# Shaping a minibinder against a tetratricopeptide repeat protein

The starting design is a 63-residue minibinder with three helices, set against a tetratricopeptide repeat protein from Bacillaceae. It touches the target mainly through its third helix and the short tail that follows.

Target sequence, possibly one domain of the protein: MDLSNIPSNLDFYFDDNLREVPVSTIDMIKGIEFKKKQSHSPQDNEEELAKTYGLIGVYSRIVNKIEDSKKYLSLAIEMNIQSGNHKSLFVNELRLAHTYQWETNYHKSNKLFKKLKEQSESDTEHSNYLDFVYQHYGKNLFDQSEYQLALKYVKKALRIRVEKGNKELIDSTEYAINICNEKIKQIKE

Starting design: MAFTEEQEARIAAILEFYGGDTPDSRRRVRELRRAYRRRSGGGVNDADFLDFLEEFFFLRPDI

Predicted structure:
Amino acid sequence: MDLSNIPSNLDFYFDDNLREVPVSTIDMIKGIEFKKKQSHSPQDNEEELAKTYGLIGVYSRIVNKIEDSKKYLSLAIEMNIQSGNHKSLFVNELRLAHTYQWETNYHKSNKLFKKLKEQSESDTEHSNYLDFVYQHYGKNLFDQSEYQLALKYVKKALRIRVEKGNKELIDSTEYAINICNEKIKQIKE
Amino acid sequence: MAFTEEQEARIAAILEFYGGDTPDSRRRVRELRRAYRRRSGGGVNDADFLDFLEEFFFLRPDI
């Protein structure tokens, strides 16, 4: 297999609504299509296929292909349950909750984010994802104009991410905090 | 301290998806390895780093 021409840019930035925006939508779509083609190749490892479906799902949300996102995340989740891969299951459910949020299906997004938050708070072995849950629980609240409550949770995420020491995680959460503070200030003015 | 052939294949698979296995993307992997070792107190091996690297890129779209 010749991979020398695979797409080179899956980067994104955050807008004023805390949503991911592709640096290049065309390049991200090419990356998604490349992964879709890979999923049809012979694969010995169902875990790799599930990972591929999860990645197709999350990037499909970012390019606003919501139905594809739900389809591929559901496939990944089914495979994660079948294989007992609880870590990937948790991540893909988090991604699915994001997709419900992006389509404004807050009934489903709220329910799934709450489930994931309770799981990550009650199980110390799943605490590696607690900052991701707090970050995106906060973004889900932000999307529903609950800015004070959103700020509470993104601050919880920042505390954990500072302890992890990952600059990109810290920068993402600091940006979310700044945007929450701007919204709160605007409402008070 | 060279990665094993299996570890090199895992790294290449990640980089091909994210933008290609290039001198720049390899430099980014080395930067991540240094940051990982500093955060972990230097008592970790390359197998631990590979597990971290795979999880980092798996979670990359979720930051």

From the binder's third helix, Phe58 and Leu59 rest on the target's helices around Val91. In the tail, Pro61 lies against target Val58 and Tyr59, Asp62 pairs with target Arg95, and Ile63 makes backbone hydrogen bonds. The binder's first helix contributes Phe17 and Tyr18, both touching target Leu10.

All structures here are computational predictions, and each outcome is calculated from the modelled interface rather than measured. Every variant is made from the running best, initially the starting design, and compared with it.

## The surface around target Arg95

The first variant changes binder Asp62 to Ile. The aspartate forms a salt bridge with target Arg95, lies against Phe132 and hydrogen-bonds through its backbone to His136. The substitution is predicted to be tolerated, with no advantage, so Asp62 stays. Isoleucine keeps the backbone bond and touches target Leu94, Phe132 and His136, which suggests that nonpolar contact can make up for the lost salt bridge.

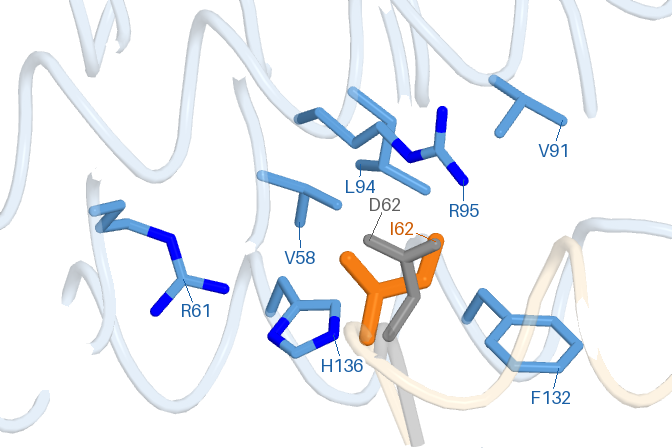
Binder Asp62 to Ile near target Leu94, Arg95, Phe132 and His136, with the old side chain in gray, the new one in orange and target residues in blue. Here and below, any dashes link polar atoms that lie close in one sampled model; the text follows the consensus of the predictions, so the two can differ.

Next comes Phe58 to Trp in the binder's third helix. The phenylalanine sits against target Lys51, Val91 and Arg95, with a backbone hydrogen bond to Arg95. Predicted affinity increases, and this variant becomes the running best. Tryptophan retains those contacts and also reaches target Gly54, Leu55 and Asn92. Its larger ring system probably fills the space between the target's helices more completely.

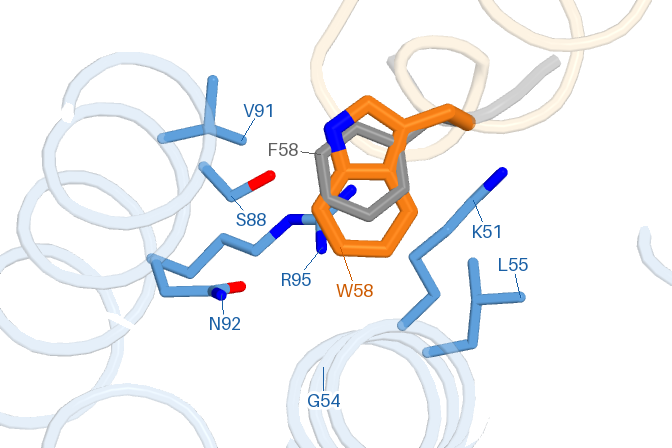
Binder Phe58 to Trp among target Lys51, Gly54, Leu55, Val91, Asn92 and Arg95.

## The target's N-terminal segment and neighbouring helices

Val29, in the binder's second helix, only grazes target Ile6. Changing Val29 to Ile leaves predicted affinity about the same, and valine is retained. The isoleucine makes the same glancing contact, so its extra carbon apparently finds little to bury.

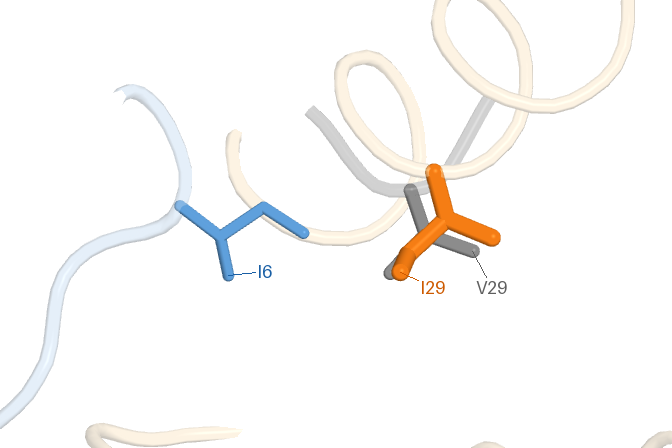
Binder Val29 to Ile beside target Ile6.

The following variant combines binder Asp24 to Arg with Gly43 to Ser. Asp24, in the second helix, brushes target Pro7, while Gly43 lies in a loop with no consistent target contact. The pair comes out ahead in the prediction, and both substitutions are carried forward.

Arg24 forms a salt bridge with target Asp11, whereas Ser43 still has no regular partner. The binder also shifts: its Glu16 leaves target Phe34, and its Phe17 trades packing against target Leu10 and Lys35 for contact with Glu48 and Lys51 and a backbone hydrogen bond to Lys35. The gain could reflect the new charge pair, the altered loop or the new seating, and this variant cannot separate them.

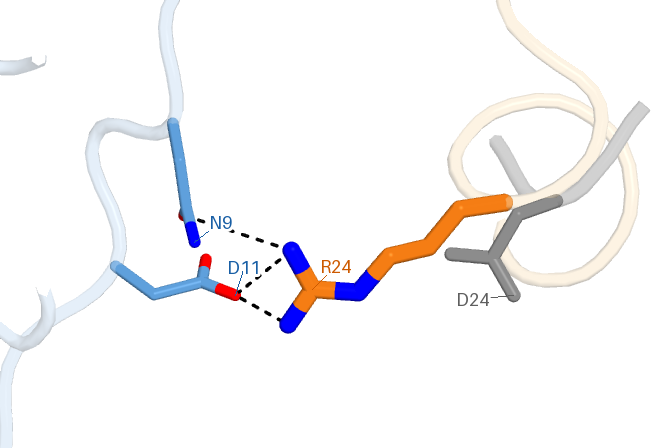
Binder Asp24 to Arg near target Asn9 and Asp11, with the old binder superimposed on the new pose.

Binder Trp58 to Ile replaces the ring that now lies against target Lys51, Leu55, Val91 and Arg95. Predicted affinity decreases sharply, so Trp58 remains. Isoleucine still touches target Lys51 and Leu55 and keeps the backbone bond, but its side chain no longer meets Val91 or Arg95. Binder Arg39 also loses contact with target Gly165. Hydrophobicity alone seems insufficient at a site that a broad aromatic ring can span.

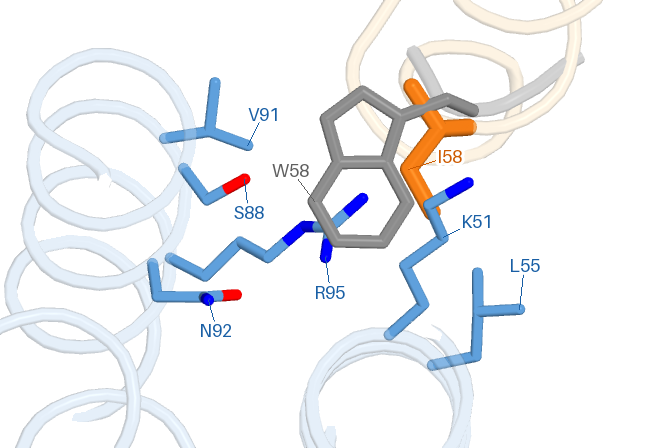
Binder Trp58 to Ile among target Lys51, Leu55, Val91 and Arg95.

Further along the third helix, binder Arg60 to Leu replaces a side chain that forms salt bridges with target Asp11 and Glu168. The substitution is predicted to be advantageous and joins the running best.

Leucine itself only skims target Phe12. Elsewhere, binder Glu55 regains a hydrogen bond to target Tyr129, binder Phe56 meets target Asn166, and binder Trp58 recovers target Asn92, although binder Arg39 loses target Gly165. The benefit may therefore be indirect, with the helix settling more favorably. Exposed salt bridges often contribute little, because their charges are already well served by water.

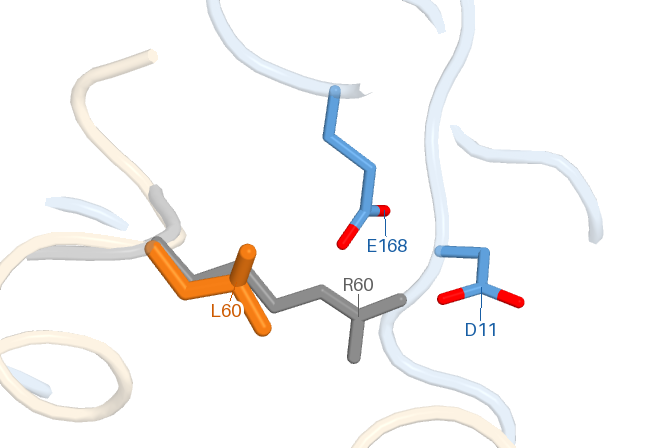
Binder Arg60 to Leu near target Asp11 and Glu168.

## The flanking contacts

Binder Phe17 to Tyr and Phe56 to Asn are made together. Phe17 rests against target Glu48, Lys51 and Leu55, with its backbone bonded to Lys35, while Phe56 covers target Asn166 and Leu169. This variant comes out behind in the prediction and is set aside. Tyr17 gains hydrogen bonding to target Thr52 but loses Glu48, Asn56 scarcely reaches target Asn166, and binder Trp58 loses target Asn92. Either substitution could be responsible.

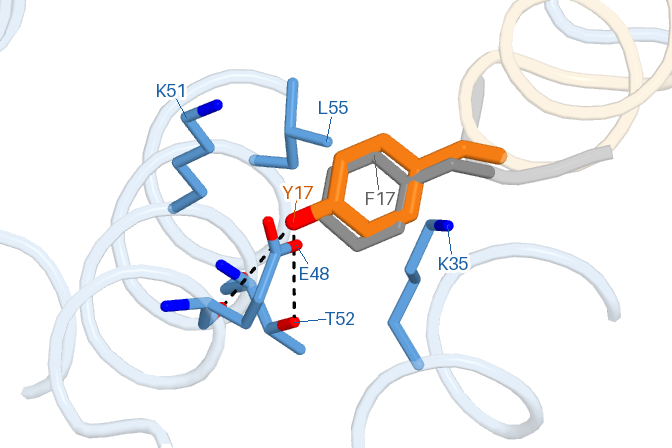
Binder Phe17 to Tyr in the paired variant, near target Lys35, Glu48, Lys51, Thr52 and Leu55.

Making binder Phe17 to Tyr alone isolates the ring that touches target Glu48, Lys51 and Leu55. Again predicted affinity decreases, and Phe17 is kept. Tyrosine hydrogen-bonds to the side chain and backbone of target Thr52 and retains Lys35 and Leu55, but gives up Glu48 and Lys51. The new bonds probably do not repay the lost packing and the cost of taking a hydroxyl out of water.

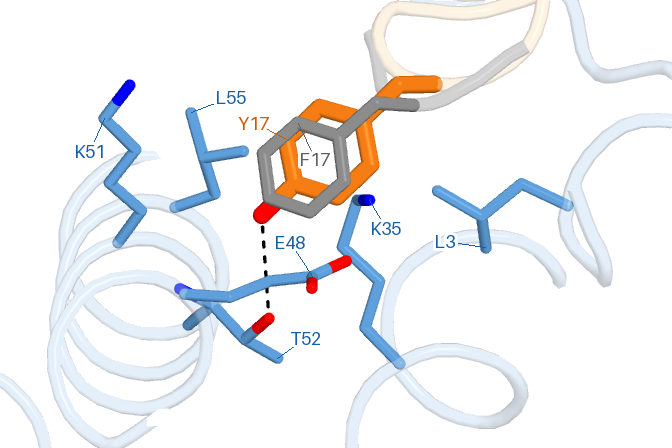
Binder Phe17 to Tyr alone, near target Lys35, Glu48, Lys51, Thr52 and Leu55.

Binder Arg24 to Ala shortens the side chain that pairs with target Asp11. The variant comes out about level in the prediction, and Arg24 stays. Alanine makes no lasting target contact, so this salt bridge appears dispensable, perhaps because binder Arg28 also pairs with Asp11. The earlier gain from changing positions 24 and 43 thus cannot simply be credited to the new charge pair.

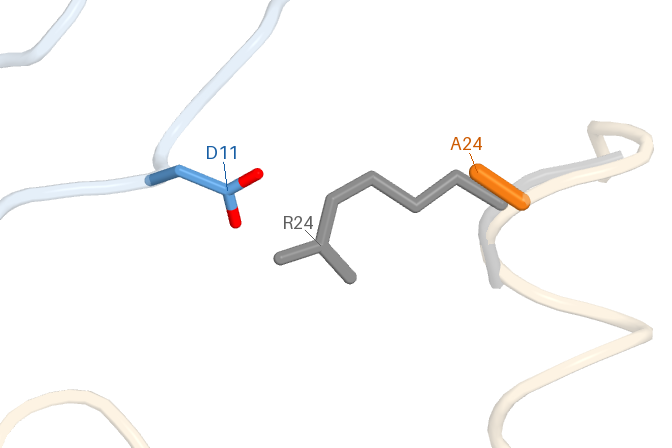
Binder Arg24 to Ala beside target Asp11.

## The binder's tail and second helix

Another variant joins binder Asp21 to Asn with Pro61 to Ser. Asp21 is a loop residue without a regular target partner, while Pro61 nestles against target Val58 and Tyr59. The combination is predicted to be severely damaging, and neither substitution is kept.

Asn21 still makes no consistent contact. Ser61 retains target Tyr59 and hydrogen-bonds to Arg95 but loses Val58, and the salt bridge from binder Arg28 to target Asp11 disappears. Losing proline's nonpolar ring and backbone restraint is the likelier cause, though the substitutions are not tested separately.

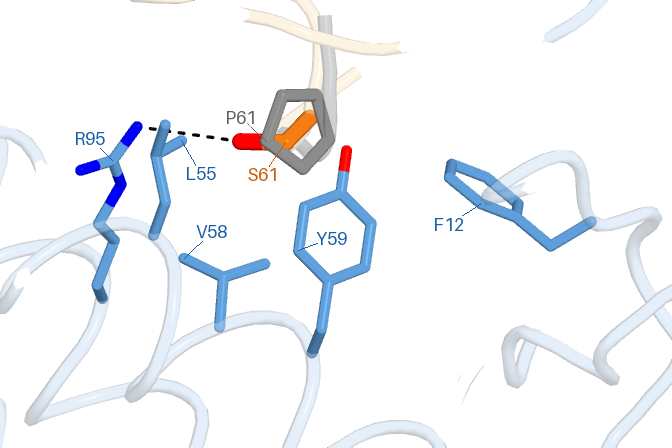
Binder Pro61 to Ser near target Val58, Tyr59 and Arg95.

Binder Ala35 to Ile is then combined with Ile63 to Gln. Ala35, in the second helix, lightly touches target Gly165. Ile63 contacts target Phe12 and Leu169, and its backbone bonds to Gln135, Arg161 and Ser172. Predicted affinity is essentially unchanged, so the running best stands. Ile35 lies against target Gly165 and Asn166, while Gln63 exchanges target Leu169 for Phe14 and preserves the backbone bonds. Binder Arg39 and Asp62 lose packing against target Lys164 and Phe132, respectively, so gains and losses may cancel.

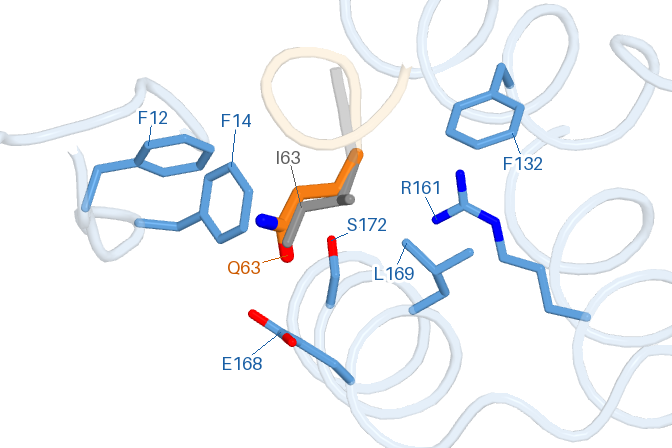
Binder Ile63 to Gln among target Phe12, Phe14, Arg161, Leu169 and Ser172.

The next pair is binder Glu55 to Ile and Pro61 to Leu. The glutamate hydrogen-bonds from the third helix to target Tyr129, and the proline sits against target Val58 and Tyr59. The variant falls far behind in the prediction and is discarded. The binder cannot be placed reliably on the target, so contacts cannot explain the result. Both variants that replace Pro61 fare badly, but each carries another substitution.

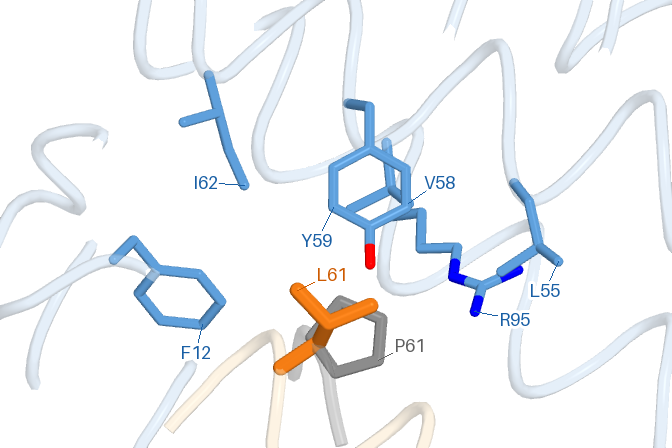
Binder Pro61 to Leu with target Val58, Tyr59, Ile62 and Arg95.

Binder Asp62 to Lys reverses the charge of the residue that meets target Arg95, Phe132 and His136. A large decrease in predicted affinity follows, and Asp62 is retained. The binder shifts, and the lysine instead forms a salt bridge with target Asp11 and a backbone hydrogen bond with Phe12. The second helix gains contacts with target Asn128 and Lys164, but binder Phe17, Arg28 and Glu55 lose target Glu48, Asp11 and Tyr129, respectively. Repulsion from target Arg95 plausibly drives the tail from its site.

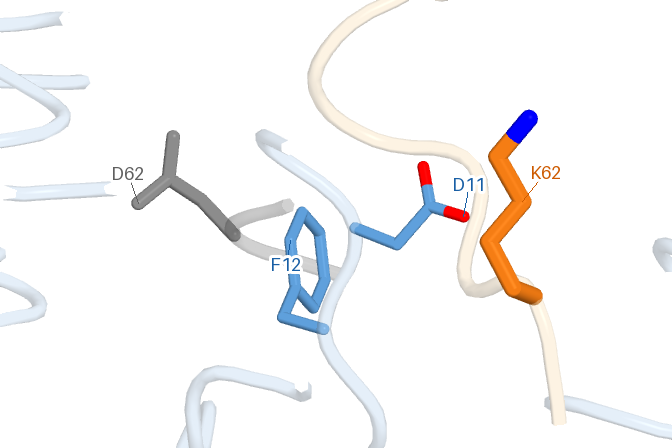
Binder Asp62 to Lys near target Asp11 and Phe12, with the old binder superimposed on the new pose.

Binder Asp62 to Gly removes the side chain that lies against target Arg95 and Phe132. This too is predicted to be strongly damaging and is not adopted. Only the backbone bond to target His136 survives. Since isoleucine is tolerated here, the missing charge is unlikely to be the whole explanation: glycine offers no packing in exchange and probably loosens the tail.

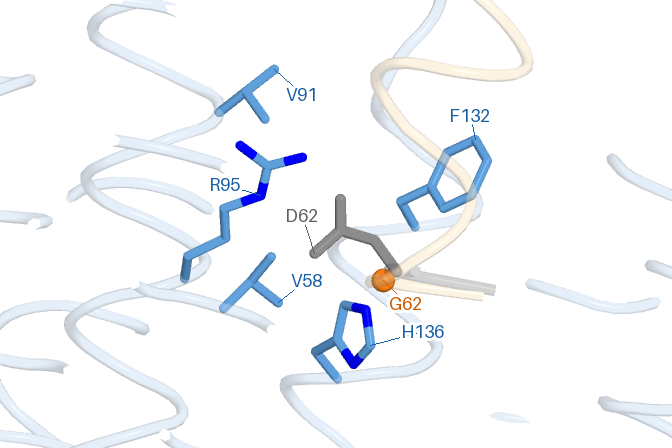
Binder Asp62 to Gly near target Arg95, Phe132 and His136.

In the second helix, binder Leu32 to Thr alters a residue in marginal contact with target Asn166. The substitution is predicted to be tolerated without benefit, so Leu32 stays. Threonine touches the same residue just as lightly, suggesting that this position contributes little to the interface.

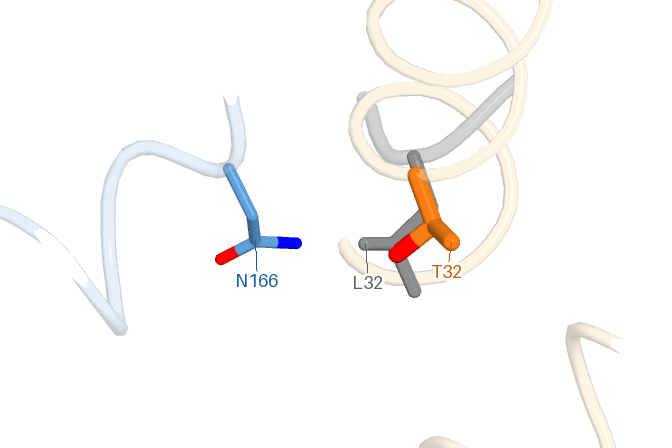
Binder Leu32 to Thr beside target Asn166.

## The interface as a whole

The best design overall carries Asp24 to Arg, Gly43 to Ser, Phe58 to Trp and Arg60 to Leu. It comes out far ahead of the starting design in the prediction, and its interface is modelled with confidence.

Final design: MAFTEEQEARIAAILEFYGGDTPRSRRRVRELRRAYRRRSGGSVNDADFLDFLEEFFWLLPDI

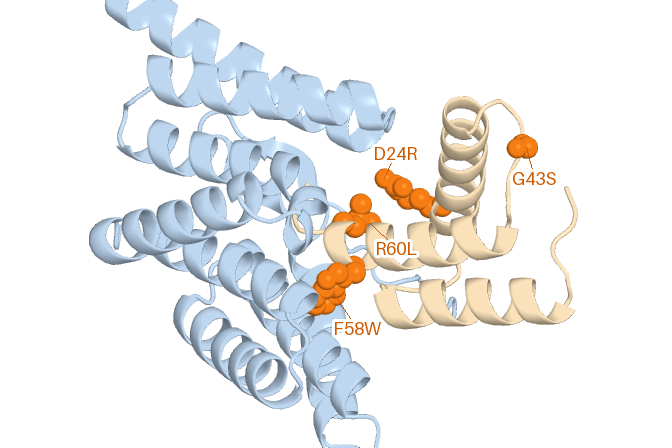
The final complex, with the target in pale blue, the binder in pale orange and the side chains that differ from the start as orange spheres.

The predictions favor a binder anchored by its third helix and tail. At binder position 58 they prefer a large aromatic side chain reaching from target Lys51 and Leu55 to Val91 and Arg95, with tryptophan ahead of phenylalanine and far ahead of isoleucine. Position 62 calls for a side chain that either pairs with target Arg95, as aspartate does, or supplies nonpolar contact around Phe132, as isoleucine does. Proline appears worth keeping at 61, although that evidence comes from paired substitutions. At 63, either isoleucine or glutamine supports the backbone hydrogen bonds.

Around this anchor, the predictions favor phenylalanine over tyrosine at binder position 17 and leucine over arginine at 60, and they are largely indifferent to the single substitutions at 24, 29 and 32. They argue against a small side chain at 58, against lysine or glycine at 62, and against giving up close packing merely to add a hydrogen bond.